Minibinder mutations against a Harpellales phosducin domain-containing protein

The binder covers a mostly helical surface of the target, a phosducin domain-containing protein from Harpellales, along with the adjoining loops. Hydrophobic side chains lie there among lysines and glutamates. All structures and outcomes here are computed, and none has been tested in the laboratory.

Target sequence: MSTNEISDDDSIFNELEDDDDYQRLVGQRKQQMKEEYDRIMAMKASGYGQYEEIVSEKDLMTTIAKTPNIVVHFCHPQFSTCKILDFHLQNIAQEYFEVRFVRSNVENTPFLVKKLGIKVLPHLIVYKDAKLVDRLVGFDALGNSEKFETKTLVKWLEKTGILTEKIES

Starting binder, 80 residues: SEEDLEKIRTFLEDPAVVQGTSTIKEIEEKYQKAANGDKELYDKYLKGAEEFMKEYDEVREEVREAKRSGRPSSILNFRQ

The two are predicted to dock like this:
């Protein structure tokens, strides 16, 4: 007696259901990647991946208020230690493009200098959602030396919680 | 200084005040909408904005006056 009924085909339907779930997962991943790419390109157009100077104090305050993750270097051209920090920040900004890095000459930012109590240069201030979350005063937290490596500064920035995933180049 | 930091954060979230391009009328209209009929909140916002703009102008004028007179600024005096 041969029964050609489809009792064994139930496993085939299960495989088709798993394939439909797989196709849905792939579609979700494609959408997520497109949205991430579009976000990254918009951020690059907004100056992320750069290490720009902001000259106007009002523009600096506006930028801090509008930028979710921003690191501000308060610097002065007569201080060679500020140039050392600029070199490291330029490299970091290119690698961690989802954090905005900017610098401002303290001669142009007297209100912030007074309100933030900036007395030592170089001076980094880390802002997250317009809230000051940490500051680096001179090189005290970097081994109190000009000879620190960029990775030492990256580790300090990681401790503040400001850094996100970096882009592989 | 924590109260001062919170004032800066509050005003940095109001671009019209921070940018310094707004008239008193524009600020009043914006805060009236944000307060949504809450008179105490409106008065707090407006007073805070006026104090911020006054302090901002005073600090910047103090630095300009120091430069004109050739004396060192107490605000722009830094160590390494």
């Amino acid at each position: 007696m041969s029964t050609n009924e489809i009792s064994d085909d139930d496993s085939i339907f299960n495989e088709l259901e798993d394939d439909d779930d797989y196709q849905r997962l792939v579609g979700q991943r494609k959408q997520q990647m497109k949205e991430e790419y579009d976000r990254i390109m918009a951020m690059k157009a907004s100056g992320y991946g750069q290490y720009e100077e902001i000259v106007s104090e009002k523009d600096l305050m506006t930028t801090i208020a509008k930028t979710p993750n921003i690191v501000v270097h308060f610097c002065h051209p007569q201080f060679s230690t500020c140039k050392i920090l600029d070199f490291h920040l330029q490299n970091i900004a290119q690698e961690y493009f989802e954090v905005r890095f900017v610098r401002s000459n303290v001669e142009n930012t007297p209100f912030l200098v007074k309100k933030l109590g900036i007395k030592v240069l170089p001076h980094l201030i880390v802002y997250k959602d317009a809230k000051l979350v940490d500051r680096l005063v001179g090189f005290d937290a970097l081994g109190n030396s000009e000879k620190f490596e960029t990775k030492t500064l990256v580790k300090w920035l990681e401790k503040t919680g400001i850094l996100t995933e970096k882009i592989e180049s | 200084s924590e109260e001062d930091l919170e004032k800066i954060r509050t005003f940095l979230e109001d671009p019209a005040v921070v940018q310094g391009t707004s008239t008193i009328k524009e600020i009043e209209e914006k805060y009236q909408k944000a307060a949504n009929g809450d008179k105490e909140l409106y008065d707090k916002y407006l007073k805070g904005a006026e104090e911020f703009m006054k302090e901002y102008d005073e600090v910047r004028e103090e630095v300009r006056e120091a430069k004109r007179s050739g004396r060192p600024s107490s605000i722009l005096n830094f160590r390494q």

The binder meets the target through helix 1, helix 3 and its C-terminal tail. In each round a script mutates the reference, meaning the best design so far, beginning with the starting binder. All mutations are in the binder.

Round 1. The prediction is that Arg9Lys/Leu12Arg/Glu13Ala/Val18Ile leaves binding about unchanged. The pose shifts: Arg12 gives up the leucine's packing on target Met61, while Ala13 reaches that methionine and Ile18 extends to target Leu112 and Leu116. Lys9 makes no steady contact. Gains and losses along helix 1 may cancel, and the reference stays.

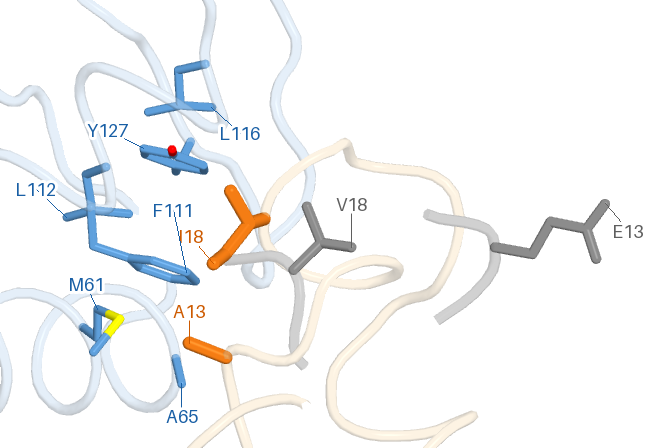
Val18Ile and Glu13Ala near target Met61, Leu112 and Leu116, with the old binder laid onto the new pose (old side chains gray, new orange, target residues blue). Only one of the repeated predictions is pictured each time, with dashes for its possible hydrogen bonds; the description keeps to bonds found in a majority of the models.

Round 2. The Leu5Met/Tyr56Leu/Val59Pro/Asn77Met mutant looks like a large step backward in the prediction, and is dropped. It cannot be placed reliably on the target. In the reference, helix 3 packs Tyr56 on target Glu57, Lys58, Met61 and Phe111, and Val59 on Pro110, Phe111 and Lys114, whereas Leu5 and Asn77 only graze the surface. Losing the ring or disrupting the helix with proline could each be responsible.

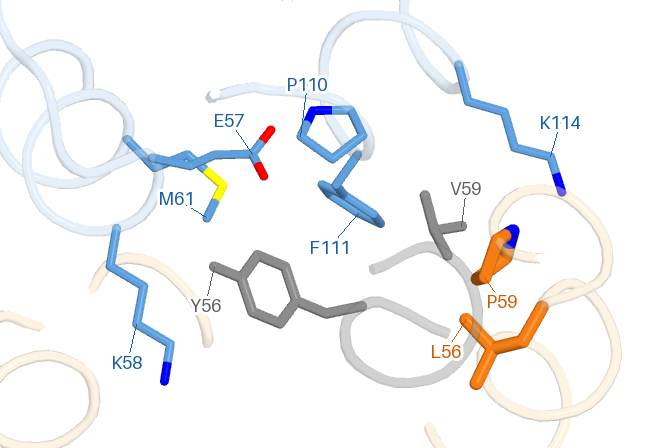
Tyr56Leu and Val59Pro, laid onto the earlier pose, beside target Met61, Pro110 and Phe111.

Round 3. Our model suggests that Arg9Phe has little effect on recognition of the target. The helix 1 arginine only skims target Ala130 and Lys131, while the phenylalanine packs on Met61, Ile64, Tyr127 and Ala130. Elsewhere, binder Glu2 gains a salt bridge to target Arg135, and binder Lys67 loses one to Glu107. The extra packing brings no net benefit, so Arg9 remains.

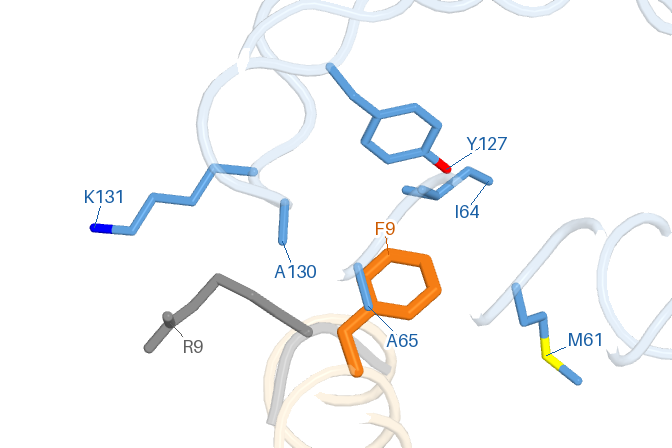
Arg9Phe with target Met61, Ile64, Tyr127 and Ala130.

Round 4. The Ile8Lys/Phe52Arg/Arg60Pro/Lys67Phe variant is expected to lose much of its affinity, and is discarded. No dependable pose emerges. Ile8 has no steady contact to lose, but the other mutations remove Phe52's packing on target Met61 and Phe111 and the salt bridges from Arg60 to target Glu57 and Lys67 to target Glu107. Proline may also distort helix 3; these effects cannot be separated.

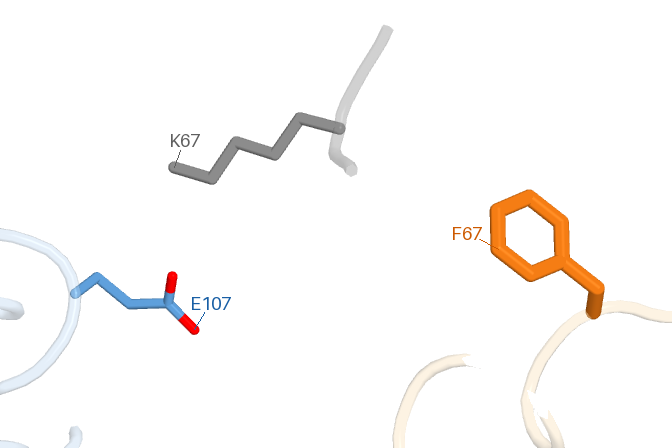
Lys67Phe, laid onto the earlier pose, beside target Glu107.

Round 5. When Leu12Phe/Tyr56Leu/Arg79Tyr/Gln80Arg is introduced, predicted binding is greatly weakened, and the reference stands. Again the pose is uncertain. The reference has Leu12 on target Met61, Gln80 on target Phe79, and Arg79 pairing backbone to backbone with target Lys119 and Leu121. Tyr56Leu, shared with round 2, is a suspect, though neither round isolates it.

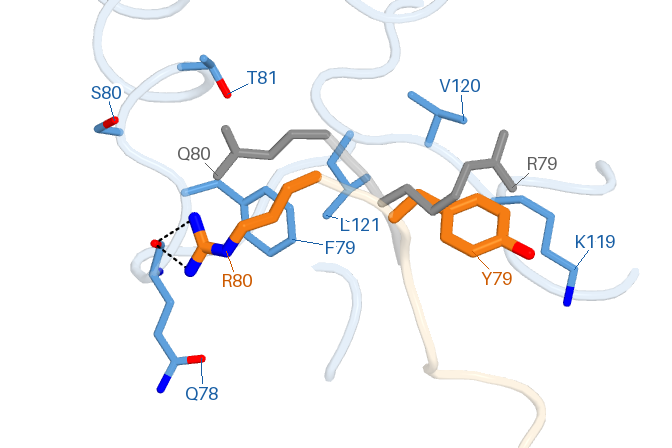
Arg79Tyr and Gln80Arg near target Phe79, Lys119 and Leu121.

Round 6. The expectation is that Asp4Arg/Leu12Ala/Glu13Lys/Leu76Val weakens binding, so it is not kept. Arg4 loses the aspartate's salt bridge to target Lys115, and the pose shifts, leaving all three mutated helix 1 positions without steady contact. In the tail, Val76 retains target Pro110 but not Glu107 or Val113. Reversed charges and shorter hydrophobic side chains may both contribute.

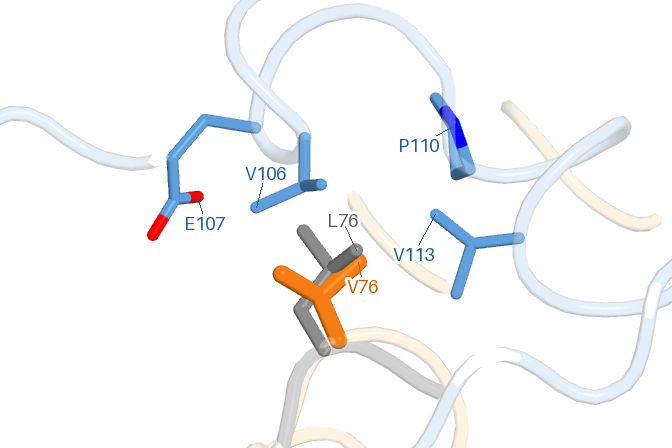
Leu76Val with target Glu107, Pro110 and Val113.

Round 7. The Tyr31Phe mutant looks like an improvement in the model and becomes the reference. Neither ring makes steady contact with the target from helix 2. The pose shifts, however, bringing binder Glu13, Thr23 and Ile24 onto target Ala65, Asp129 and Lys66, respectively. Removing the hydroxyl may alter how the binder's helices settle, an indirect effect.

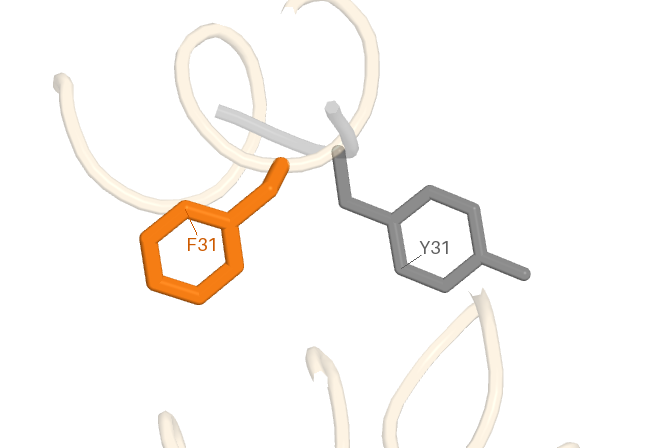
Tyr31Phe, with the old binder laid onto the new pose and no target residue close enough to draw.

Round 8. Our model suggests that Tyr56Asp severely hinders recognition, and Tyr56 is retained. Aspartate keeps only target Phe111, losing Glu57, Lys58 and Met61, and binder Thr23 and Ile24 lose packing too. A short acid is probably a poor fit between hydrophobic residues and near Glu57. Together with the leucine variants, this points to a need for the large ring.

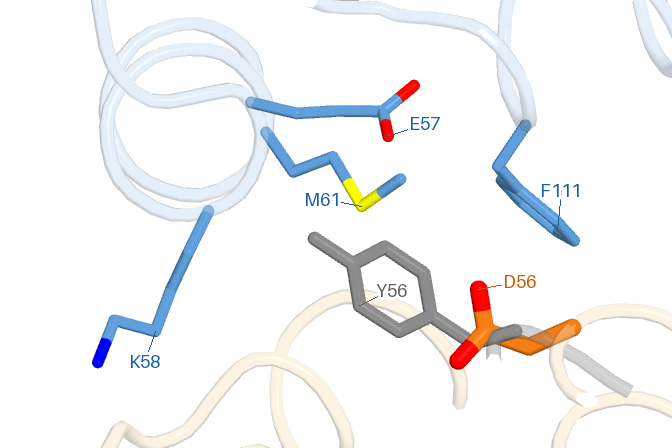
Tyr56Asp with target Glu57, Lys58, Met61 and Phe111.

Round 9. The Thr23Asn variant is predicted to lose affinity and is set aside. Threonine packs on target Asp129 from the loop before helix 2, but asparagine finds no steady contact. The pose shifts, and binder Glu13 and Ile24 lose packing gained in round 7. The branched threonine may help hold this loop in shape.

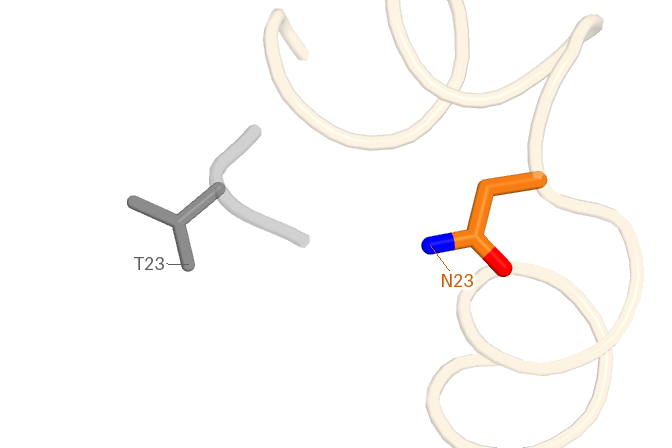
Thr23Asn, with the old binder laid onto the new pose and no target residue within drawing range.

Round 10. With Asp14Trp introduced, modelled binding improves, and this design becomes the reference. The helix 1 aspartate only brushes target Met61 and Phe111, whereas tryptophan packs on Lys58 and Met61 and hydrogen-bonds to Thr62. Indole offers a broad nonpolar face and a hydrogen-bond donor, which seems to suit this mixed surface. Binder Val17 also gains packing on target Met61 and Ile64, although binder Phe52 leaves Met61.

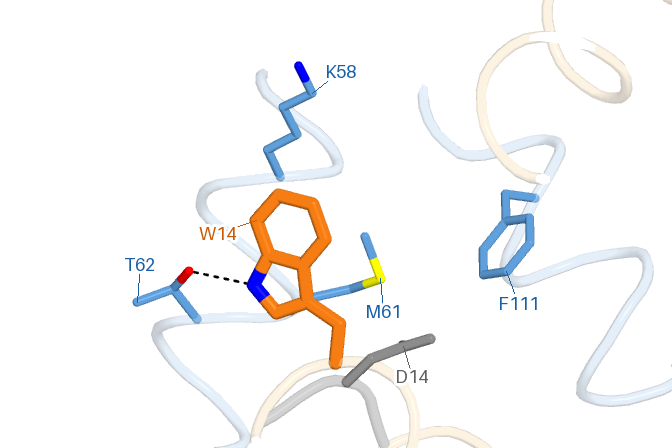
Asp14Trp with target Lys58, Met61, Thr62 and Phe111.

Round 11. The prediction is that Arg60Asn leaves binding essentially unchanged, and arginine stays. From helix 3, arginine forms a salt bridge with target Glu57, hydrogen-bonds to the Asn108 backbone and packs on Pro110. Asparagine hardly reaches Glu57 or Pro110. These contacts appear dispensable, perhaps because water competes well for the polar ones.

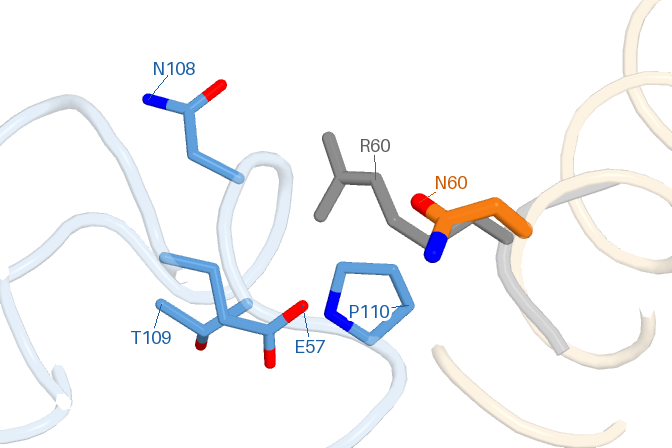
Arg60Asn with target Glu57, Asn108 and Pro110.

Round 12. The Val17Trp mutant looks like a major setback by computation and is not adopted. Valine, in helix 1, packs on target Met61, Ile64, Ala65 and Tyr127. Tryptophan adds Leu112, Ala130 and a hydrogen bond to the Met61 backbone, but the backbone hydrogen bond to Tyr127 disappears. Binder Thr23 and Ile24 also lose contacts with target Asp129, suggesting that the bulk pushes the neighboring loop away.

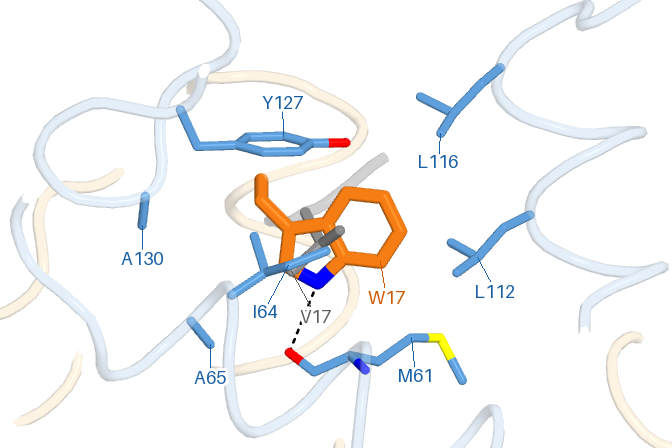
Val17Trp among target Met61, Ile64, Leu112 and Tyr127.

Round 13. Our model suggests that Glu13Asp/Ala16Phe/Arg79Lys/Gln80Leu hinders recognition, so the reference holds. Asp13 keeps target Ala65 but no longer reaches Lys66, and Phe16 finds no steady partner. In the tail, Leu80 still packs on target Phe79, while Lys79 pairs with Lys119 but not Leu121. Binder Val17 and Ile24 lose backbone hydrogen bonds as well. Looser anchoring at either site could explain the result.

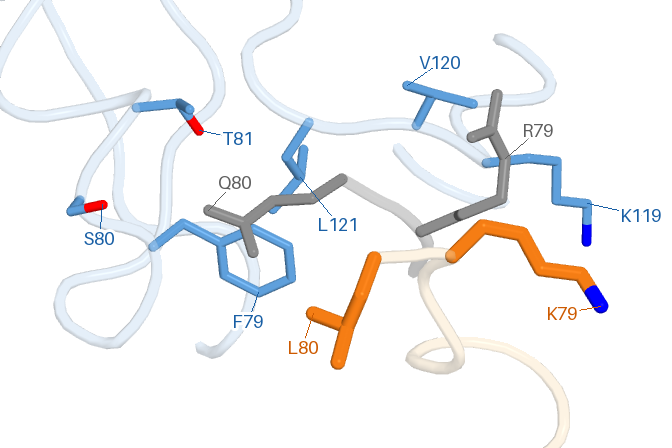
Arg79Lys and Gln80Leu near target Phe79, Lys119 and Leu121.

Round 14. The Val63Tyr variant is expected to keep roughly the affinity of the reference and is not carried forward. Tyrosine preserves this helix 3 position's packing on target Pro110 and adds packing and a hydrogen bond with Glu107. Binder Leu76 trades Pro110 for Val106, and binder Glu13 loses its packing on Lys66, possibly offsetting the gain.

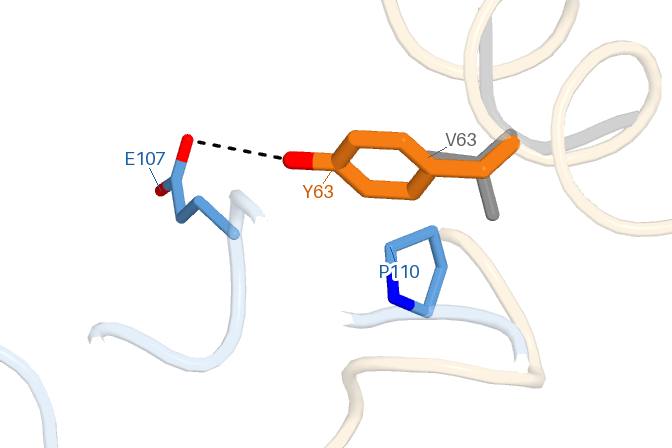
Val63Tyr with target Glu107 and Pro110.

Round 15. When Lys30Arg/Lys33Arg/Ala49Tyr/Arg60Tyr is introduced, predicted binding improves, making this the reference. Only position 60 is in steady contact with the target. Tyrosine replaces the salt bridge to target Glu57 with a hydrogen bond and keeps the Asn108 and Pro110 contacts. Binder Glu13, Tyr56 and Val59 each lose some packing. The contacts do not explain the gain, and no single mutation can be credited.

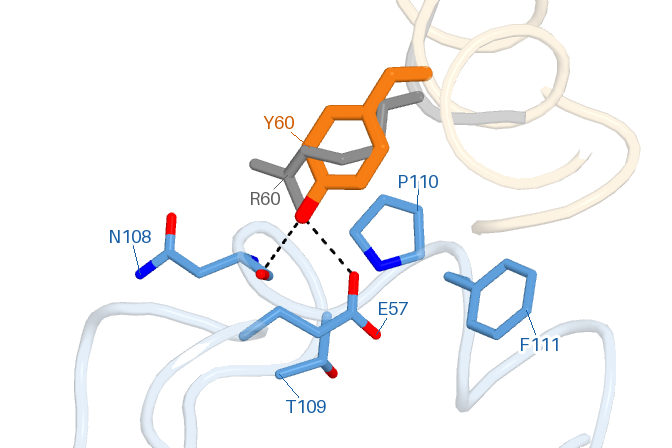
Arg60Tyr with target Glu57, Asn108 and Pro110.

Round 16. The expectation is that Leu76Val leaves binding much as it is, and leucine stays. Leucine packs on target Glu107 and Pro110, while the shorter valine only grazes them and Val106. This tail position seems tolerant, hinting that the loss in round 6 came from the helix 1 mutations, although the reference differed then.

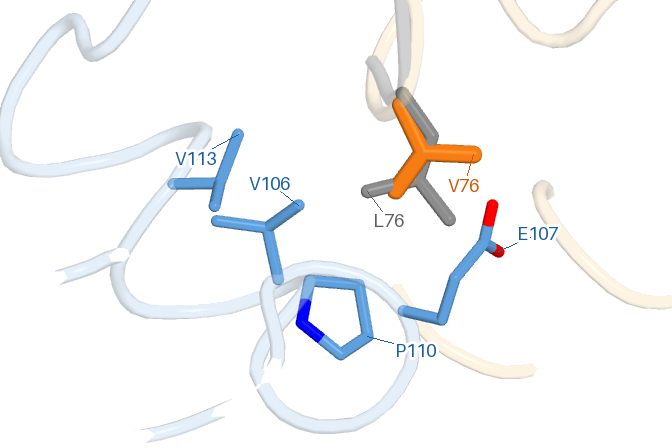
Leu76Val with target Val106, Glu107 and Pro110.

The best design overall comes from round 15 and carries Asp14Trp, Lys30Arg, Tyr31Phe, Lys33Arg, Ala49Tyr and Arg60Tyr. It is predicted to bind far better than the starting binder, with a confidently modelled interface.

Final binder: SEEDLEKIRTFLEWPAVVQGTSTIKEIEERFQRAANGDKELYDKYLKGYEEFMKEYDEVYEEVREAKRSGRPSSILNFRQ

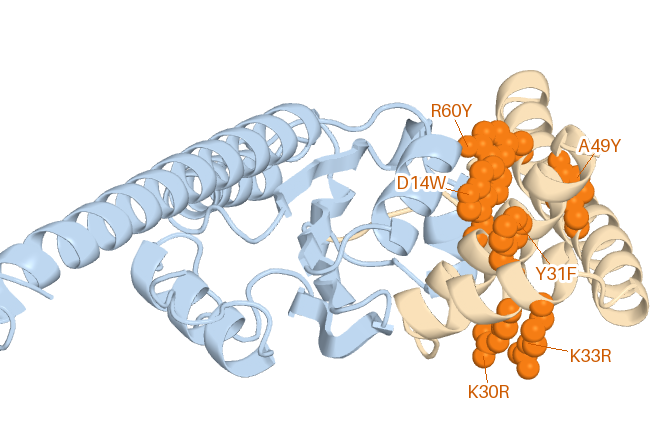
The final complex, with the target pale blue, the binder pale orange and side chains that differ from the start as orange spheres.

The predictions favor hydrophobic cover over target Met61, Pro110 and Phe111. On the binder, that means a large aromatic at 56, tryptophan at 14 and a compact side chain at 17, supported by Phe52 and Val59. Thr23 and Ile24 hold the loop around target Asp129, apparently helped indirectly by Phe31. In the tail, Phe78 packs among target Val106, Val113, Ile118 and Leu121, and Arg79 pairs with the target backbone, though neither is tested alone.

Around this core, binder Glu13, Glu55 and Glu62 meet target lysines, and Lys67 meets Glu107. Positions 9, 60, 63 and 76 tolerate some change. The predictions argue against a short acid at 56, tryptophan at 17, asparagine at 23 and, less certainly, proline in helix 3. Added bulk is best avoided where it costs neighboring residues their contacts, especially backbone hydrogen bonds.